Designing a minibinder against a DUF2258 protein

The target is a DUF2258 domain-containing protein from Thermoprotei.

Target sequence: MPTLRSGYIIVGAYADKIRRVAFAQLKDSVKEGILKSSDIAYHVGQLNRVLYKVLVDDLKLGKGDVVRISIDYEVRQGLIEWKFDTLKIEAFRRIPDEEVTSVLGKVRTEVRAVIETAIQFTMEKLGETEDGDVVYAMKLGDREVGVFIATVVDEDVVFVKKGAAIEPTPMVIEKLRINCDGRPVDEAIKSNIDKFTSSARYVSFSEATKIIEMVKKRVGIEYKVEKLEEVEE

Starting binder sequence: MTKEELLKLLDREYEILNKHLKKTKDNEEKVEVALFYYGEMEDAVNEYAFFDGNYTKEEKEEVLKKLIEKQNKILKLMKEYEQ

The predicted pose of the binder on its target:
Amino acid sequence: MPTLRSGYIIVGAYADKIRRVAFAQLKDSVKEGILKSSDIAYHVGQLNRVLYKVLVDDLKLGKGDVVRISIDYEVRQGLIEWKFDTLKIEAFRRIPDEEVTSVLGKVRTEVRAVIETAIQFTMEKLGETEDGDVVYAMKLGDREVGVFIATVVDEDVVFVKKGAAIEPTPMVIEKLRINCDGRPVDEAIKSNIDKFTSSARYVSFSEATKIIEMVKKRVGIEYKVEKLEEVEE
Amino acid sequence: MTKEELLKLLDREYEILNKHLKKTKDNEEKVEVALFYYGEMEDAVNEYAFFDGNYTKEEKEEVLKKLIEKQNKILKLMKEYEQ
């Protein structure tokens, strides 16, 4: 049993699309003399009146909405018999343009916040310098991606002097003050490490790695850049 | 567009159809010309009365009746040219 299938079509053009699909699909029936073009026009007209009731009167779709329509039929001499018990319609309402524009306006003002909430650095203390500064590794999951050096000014203030990371994008952190708010220093740094990306200056991979090397040398650690050098293009 | 303007538009389209048919010599082409206006009238009623218009149910029924009358005349023309 043959099936007329519209594909995804704009509702405002449904009648034209249904006529075009029907004539294309029944072209051989016209060539063989089973149907005349006037027979097809008449029977598609009847189908399109039923579709109007469903799409416009009952579903109340607008011209910009989308549907996908299918119906089985039989061809007889001079006749098309639509099998309306097989009629299927998928219908999709368009989101109003005003809603989309409103969302886009909000996204433009919130892009930095959306990006920053996706980054979850952790840290690991690597050591202390002779000057009393503390050096930490910055990690994403189990991967060490960077390092920073900080001065503990007193029990309430930690000053990140310099640091760099190569993920998510090569960056340098300089002169970031962290207030402890009554917390131990390590805990205060951990709760503020998300601010490192908002304070960062974005740089080349080469510049970031140089800074990582310089900071690690201050605690006697040799920097190795093994896995990340294999990734980039 | 008001109901009255749309009914006049359908009359005008039928006049244009008849002028086009007079300029068309081949019967196979006349069938295609008639089919074109058959679809154009349906599309105009859908656009102006059904999708865009603020027509009452009674006005929609009146416009649909007129459309069917015009389309039945066009089907008659097509059948004449097909034989």
């Amino acid at each position: 049993m043959p099936t007329l299938r519209s594909g995804y079509i704009i509702v405002g053009a449904y009648a034209d699309k249904i006529r075009r699909v029907a004539f294309a699909q029944l072209k051989d029936s016209v060539k063989e003399g089973i149907l005349k073009s006037s027979d097809i026009a008449y029977h598609v007209g009847q189908l399109n009146r039923v579709l109007y009731k469903v799409l416009v009167d009952d579903l109340k779709l607008g011209k910009g909405d989308v549907v996908r329509i299918s119906i089985d039929y039989e061809v007889r001499q001079g006749l098309i018999e639509w099998k309306f018990d097989t009629l299927k319609i998928e219908a999709f309402r368009r989101i109003p343009d005003e809603e989309v524009t409103s969302v886009l306006g909000k996204v433009r003002t919130e892009v930095r916040a959306v990006i920053e909430t996706a980054i979850q650095f952790t840290m690991e203390k690597l050591g202390e310098t002779e000057d009393g500064d503390v050096v930490y590794a910055m990690k994403l999951g189990d991967r060490e991606v960077g390092v920073f050096i900080a001065t503990v000014v007193d029990e309430d203030v930690v000053f990140v002097k310099k640091g760099a990371a190569i993920e998510p994008t090569p960056m340098v952190i300089e002169k970031l003050r962290i207030n402890c708010d009554g917390r131990p220093v390590d805990e205060a740094i951990k709760s503020n490490i998300d601010k490192f990306t908002s304070s960062a200056r974005y740089v080349s991979f080469s510049e970031a790695t140089k800074i990582i090397e310089m900071v690690k040398k201050r605690v006697g650690i040799e920097y190795k850049v093994e896995k990340l050098e294999e990734v980039e293009e | 567009m008001t109901k009255e303007e749309l009914l006049k538009l359908l009359d005008r389209e039928y006049e244009i159809l008849n002028k086009h048919l007079k300029k068309t010599k081949d019967n196979e082409e006349k069938v295609e010309v008639a089919l074109f206006y058959y679809g154009e009238m349906e599309d105009a009623v859908n656009e102006y009365a059904f999708f865009d218009g603020n027509y009452t149910k009674e006005e929609k029924e009146e416009v649909l009746k007129k459309l069917i009358e015009k389309q039945n005349k066009i089907l008659k023309l097509m059948k004449e040219y097909e034989q």

All structures and binding effects described here are computed predictions, not measurements.

Problem. The starting binder is the first parent sequence. Its I68, in helix 3, packs against the target's R49. Is predicted binding better after mutating I to L at position 68, or not?

Solution. Not better; it is about the same. Leucine also rests against R49, so a similarly sized aliphatic side chain seems to serve equally well. The parent sequence keeps I68.

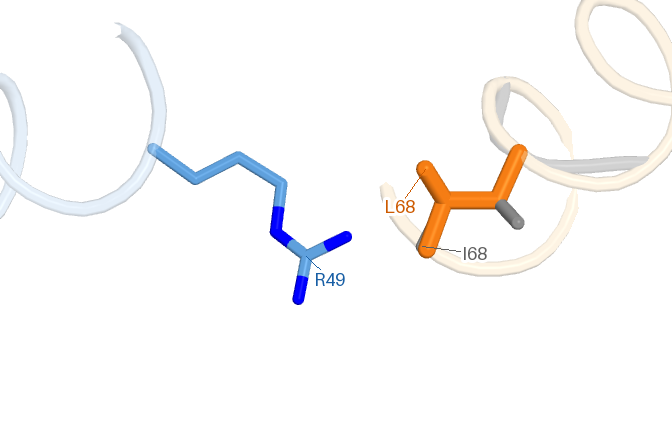
I to L at position 68 beside target R49, with the old side chain gray, the new one orange and the target blue. Each close-up shows one of several predicted models, with close polar atoms joined by dashes; the discussion ignores those that don't recur across predictions.

Problem. Binder E42, in helix 2, lies against target A15 and forms a salt bridge with R19. How would you characterise the impact of E to G at position 42 on the modelled bound state?

Solution. It is greatly destabilised. Glycine makes no lasting contact, and binder G39 loses its backbone hydrogen bond to R19. Losing the charge pair probably matters, and glycine may also weaken the helix. E42 stays.

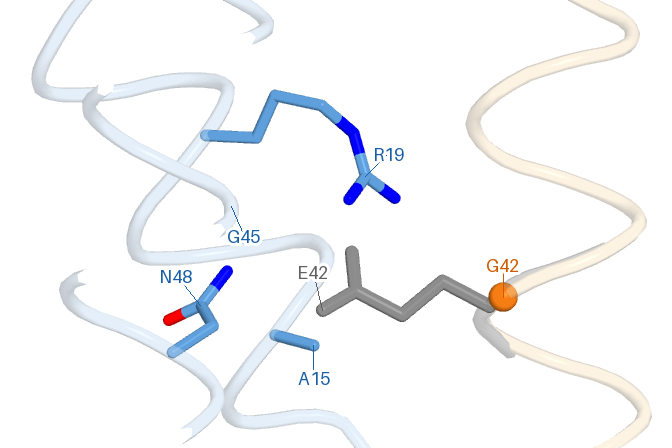
E to G at position 42, with target A15, R19, G45 and N48.

Problem. Binder E82, at the end of helix 3, touches target K36 and hydrogen-bonds to the backbone of S37 and S38 and to the S38 side chain. Is E to L at position 82 tolerated without loss of predicted affinity?

Solution. No, much of the predicted affinity is lost. The variant cannot be placed on the target with confidence, so its contacts are unknown. Leucine's inability to accept hydrogen bonds is a plausible cause. E82 stays.

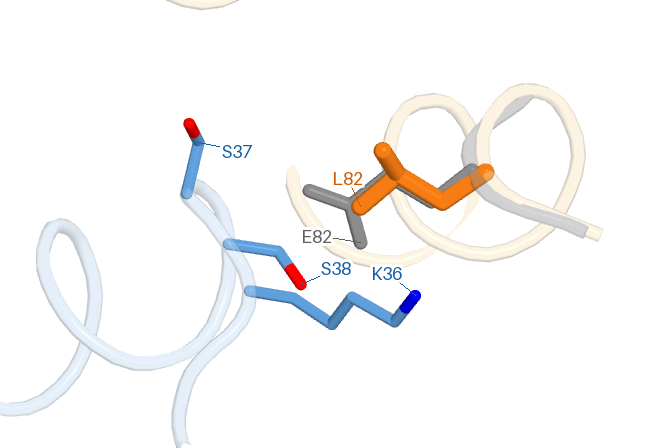
E to L at position 82, overlaid on the parent's pose near target K36, S37 and S38.

Problem. Binder K60, in helix 3, only grazes target Y52. What consequence does K to F at position 60 have for binding?

Solution. Predicted binding becomes weaker. Phenylalanine packs against Y52, and salt bridges appear from binder R12 to target D156 and from binder E40 to target R177. These gains do not explain the decline, and the mutation is dropped.

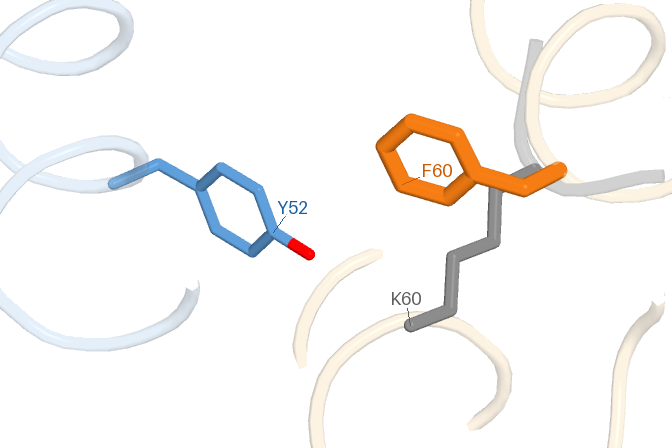
K to F at position 60, beside target Y52.

Problem. Binder L7, in helix 1, has no persistent contact with the target. If we introduced L to K at position 7, should we expect the binder to improve?

Solution. Yes, improvement is expected. Lysine makes no lasting contact either, so the interface offers no explanation; it may simply suit the binder's own surface better. The K7 variant becomes the parent sequence.

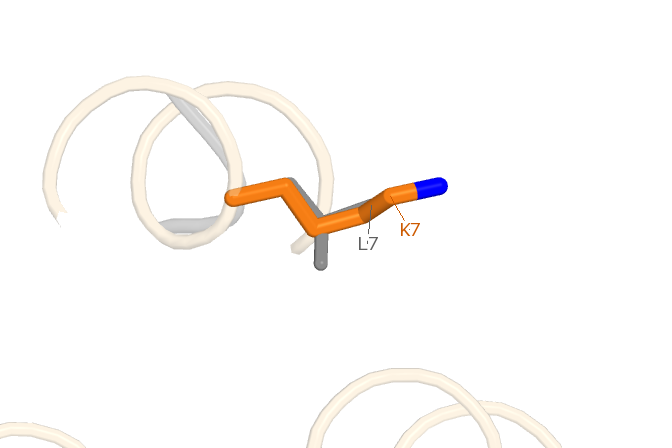
L to K at position 7, with no target residue near enough to draw.

Problem. Binder D43, in helix 2, forms a salt bridge with target R19 but sits near the like-charged D16. With D to N at position 43, is modelled binding tightened or loosened?

Solution. Loosened considerably, by the look of it. Asparagine lies against D16 and hydrogen-bonds to both D16 and R19, but it has no charge. The salt bridge appears to be worth more than relief from the repulsion. D43 stays.

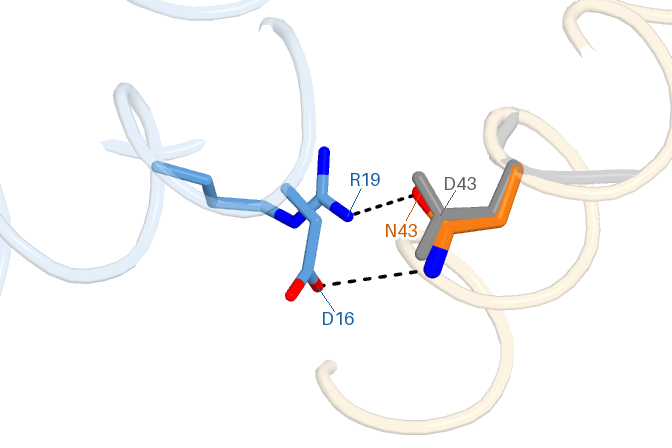
D to N at position 43, with target D16 and R19.

Problem. In the current parent sequence, E82 contacts target K36 and S38, with hydrogen bonds spanning K36 to S38. Is predicted binding better after E to A at position 82, or not?

Solution. No, it is much worse. Alanine holds no steady contact. Binder K79 now meets target S38, while E42 leaves target A15. Since a small side chain fares as poorly as leucine, the missing carboxylate is a likelier cause than crowding. E82 stays.

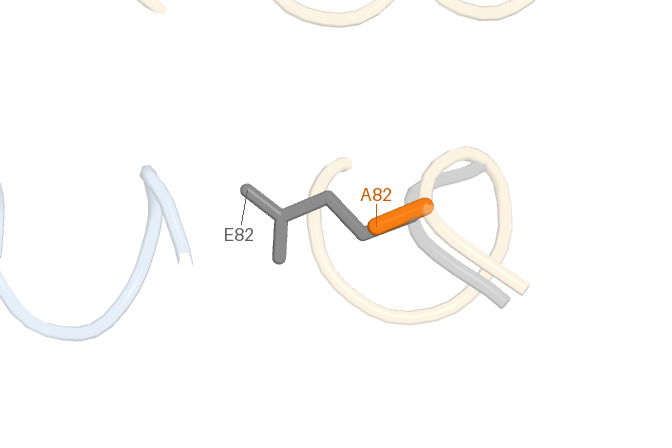
E to A at position 82, with no target residue close enough to show.

Problem. Binder F51, in the loop after helix 2, nestles among target V11, G12, Y14, V56 and K63. How would you characterise the impact of F to M at position 51 on the modelled bound state?

Solution. It is strongly destabilised. Methionine keeps none of those contacts reliably, although binder L75 gains one with target A41. This largely nonpolar pocket seems to need a broad, rigid ring, which a flexible chain cannot mimic. F51 stays.

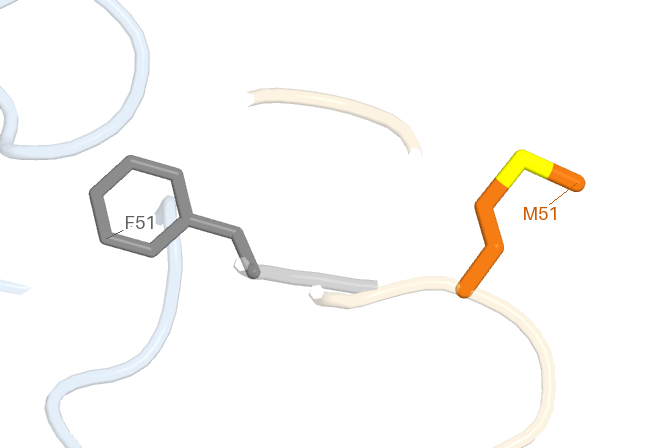
F to M at position 51, with no target residue within drawing range.

Problem. Binder I68 rests against target R49. Is I to F at position 68 tolerated without loss of predicted affinity?

Solution. No, predicted affinity falls. The ring only brushes R49. Given that leucine is tolerated, this spot probably suits a medium aliphatic side chain better than a bulky aromatic one. I68 stays.

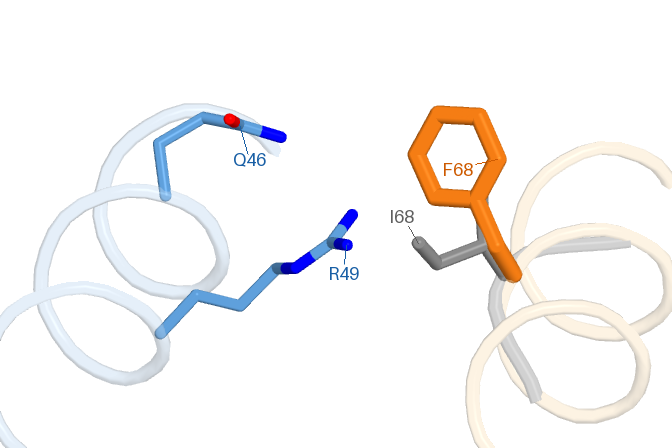
I to F at position 68, with target Q46 and R49.

Problem. Binder V31, in helix 2, makes only marginal contact with target S37. What consequence does V to Y at position 31 have for binding?

Solution. Predicted binding becomes far weaker, and no reliable bound arrangement emerges. Tyrosine may be too large for the available space, though there are no contacts to confirm this. V31 stays.

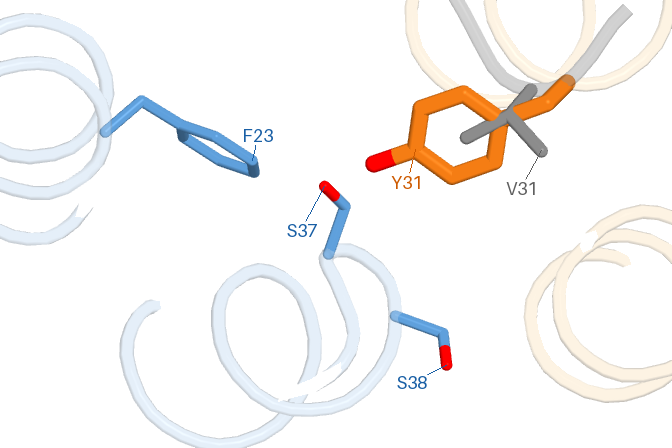
V to Y at position 31, with target F23, S37 and S38.

Problem. Binder E42 touches target A15 and pairs with R19. If we introduced E to V at position 42, should we expect the binder to improve?

Solution. No, expect a steep decline. Valine hardly reaches A15, and binder G39 again loses its hydrogen bond to R19. Binder D43, E47 and F50 gain contacts with target D16, K63 and V56 respectively, without compensating. As with glycine, the lost salt bridge is the likely cause. E42 stays.

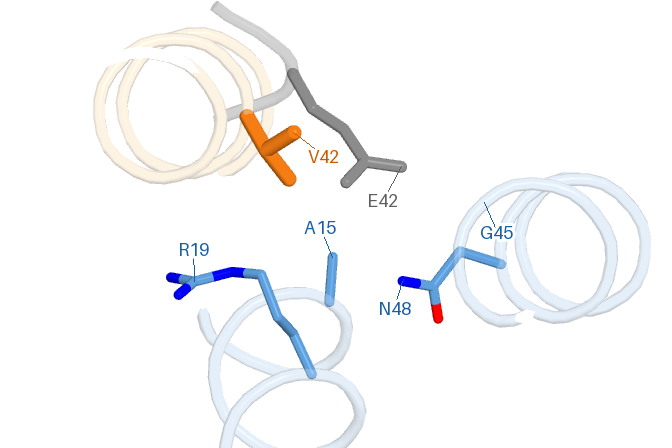
E to V at position 42, with target A15, R19, G45 and N48.

Problem. Binder E82 hydrogen-bonds along target K36, S37 and S38. With E to D at position 82, is modelled binding tightened or loosened?

Solution. Loosened, it seems, though less than with leucine or alanine. Aspartate still touches K36 and binder L75 picks up target A41, but the hydrogen bonds vanish. The retained charge may help, while the shorter side chain apparently falls short of the serines. E82 stays.

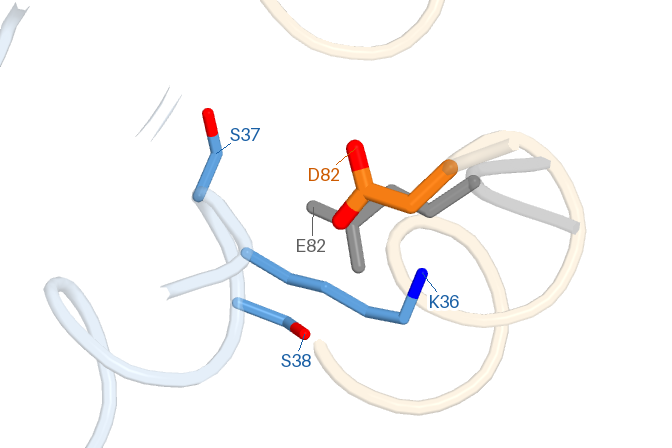
E to D at position 82, with target K36, S37 and S38.

Problem. Binder E82 presents a negative charge to target K36, S37 and S38. Is predicted binding better after E to K at position 82, or not?

Solution. No, it is far worse. Lysine finds no stable contact. It has length, but it cannot accept hydrogen bonds and brings positive charge near K36, which probably makes it a poor match. E82 stays.

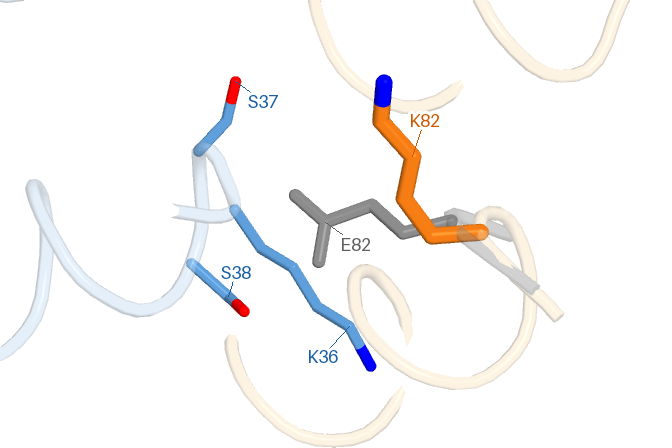
E to K at position 82, with target K36, S37 and S38.

Problem. Binder Y38, in helix 2, lies against target A41 and hydrogen-bonds to its backbone. How would you characterise the impact of Y to L at position 38 on the modelled bound state?

Solution. It is essentially unaltered. Leucine loses the hydrogen bond and scarcely touches A41, which suggests that these contacts contribute little. With nothing gained, the parent sequence keeps Y38.

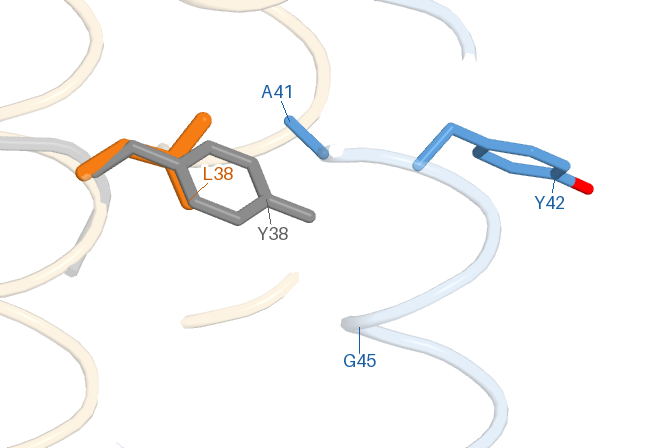
Y to L at position 38, with target A41, Y42 and G45.

Problem. Binder E82 packs against target K36 and S38 amid its hydrogen bonds. Is E to F at position 82 tolerated without loss of predicted affinity?

Solution. No, predicted affinity drops sharply. Phenylalanine makes no sustained contact. Binder Q83 steps in, touching K36 and hydrogen-bonding to the backbone of S37 and S38, but this neutral neighbour apparently cannot replace the carboxylate. E82 stays.

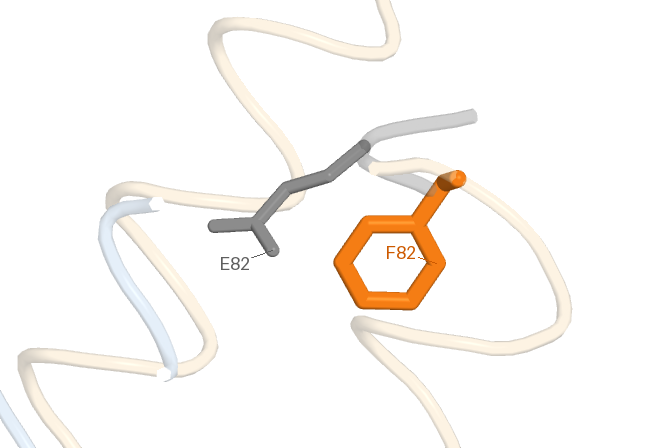
E to F at position 82, with no target residue near enough to appear.

Problem. Binder N46, in helix 2, lightly brushes target Y14 and A15. What consequence does N to S at position 46 have for binding?

Solution. Predicted binding becomes stronger. Serine hydrogen-bonds to the backbone of target G12, and binder D43, F50 and F51 gain packing with target D16, V56 and L55 respectively. The smaller side chain may let the helix and loop settle closer. This variant, carrying K7 and S46, becomes the parent sequence.

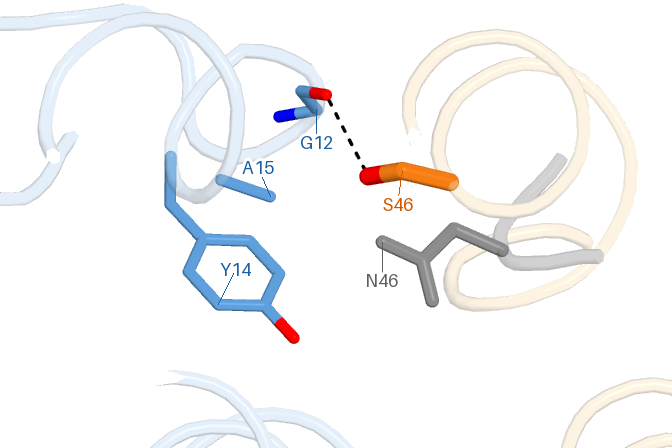
N to S at position 46, with target G12, Y14 and A15.

Problem. Binder D43 now packs against target D16 while pairing with R19. If we introduced D to E at position 43, should we expect the binder to improve?

Solution. No, expect a decline. Glutamate remains near the negative D16 but loses both the packing and the salt bridge. Together with the asparagine trial, this suggests that both charge and length matter here. D43 stays.

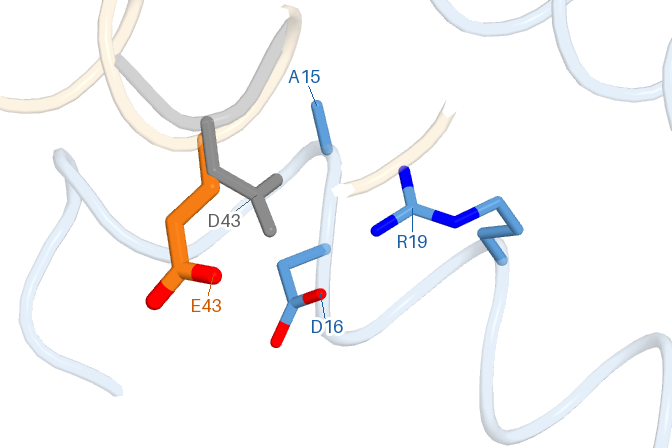
D to E at position 43, with target A15, D16 and R19.

Problem. Binder D52, in the loop, packs against target K63 and forms a salt bridge with it. With D to E at position 52, is modelled binding tightened or loosened?

Solution. Seemingly neither. Glutamate gives up the packing but keeps the salt bridge, perhaps because a flexible lysine can meet either acid. The parent sequence keeps D52.

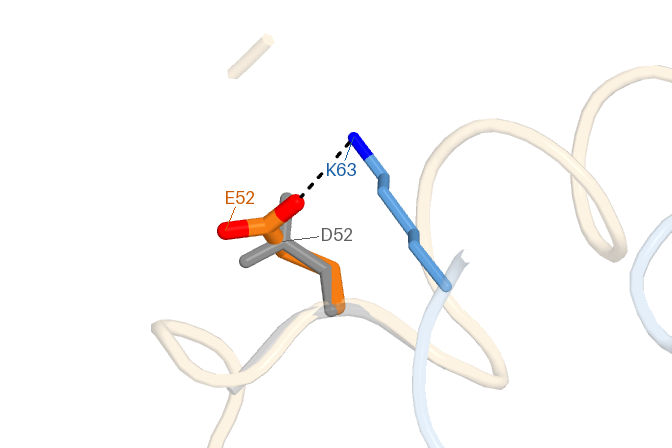
D to E at position 52, beside target K63.

The best design carries two mutations, L to K at position 7 and N to S at position 46. It is predicted to bind far better than the starting binder, with a confidently modelled interface.

Final binder sequence: MTKEELKKLLDREYEILNKHLKKTKDNEEKVEVALFYYGEMEDAVSEYAFFDGNYTKEEKEEVLKKLIEKQNKILKLMKEYEQ

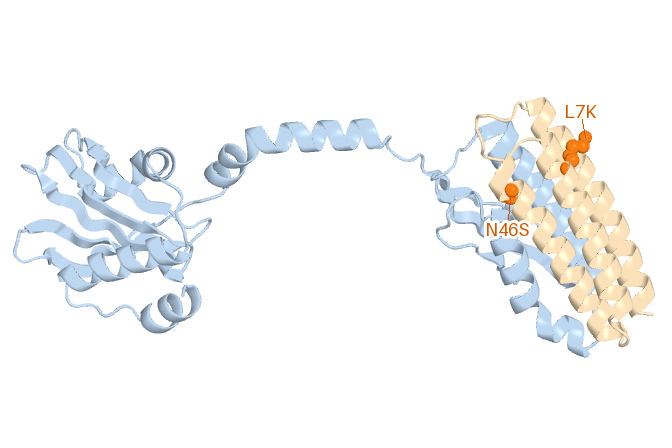
The final complex, with the target pale blue, the binder pale orange and the mutated side chains as orange spheres.

For this target, the predictions favor a binder with three anchors. One is a pair of acids, E42 and D43, engaging target R19. Another is the ring of F51, set among target V11, G12, Y14, L55, V56, L61 and G62. The third is E82, whose carboxylate reaches the target's S37 and S38 beside K36.

Around these, the predictions favor a small hydrogen-bonding serine at binder position 46, isoleucine or leucine at 68, either acid at 52 and lysine at 7, away from the interface. Position 38 accepts tyrosine or leucine. Binder L35, F50, L64, L75 and M78 add nonpolar packing, though no trial tests them.

The predictions argue against removing the charge at binder positions 42, 43 or 82, lengthening D43, shortening E82, replacing the F51 ring with methionine, or placing bulky aromatics at 31, 60 or 68. Extra contacts alone do not guarantee better predicted binding.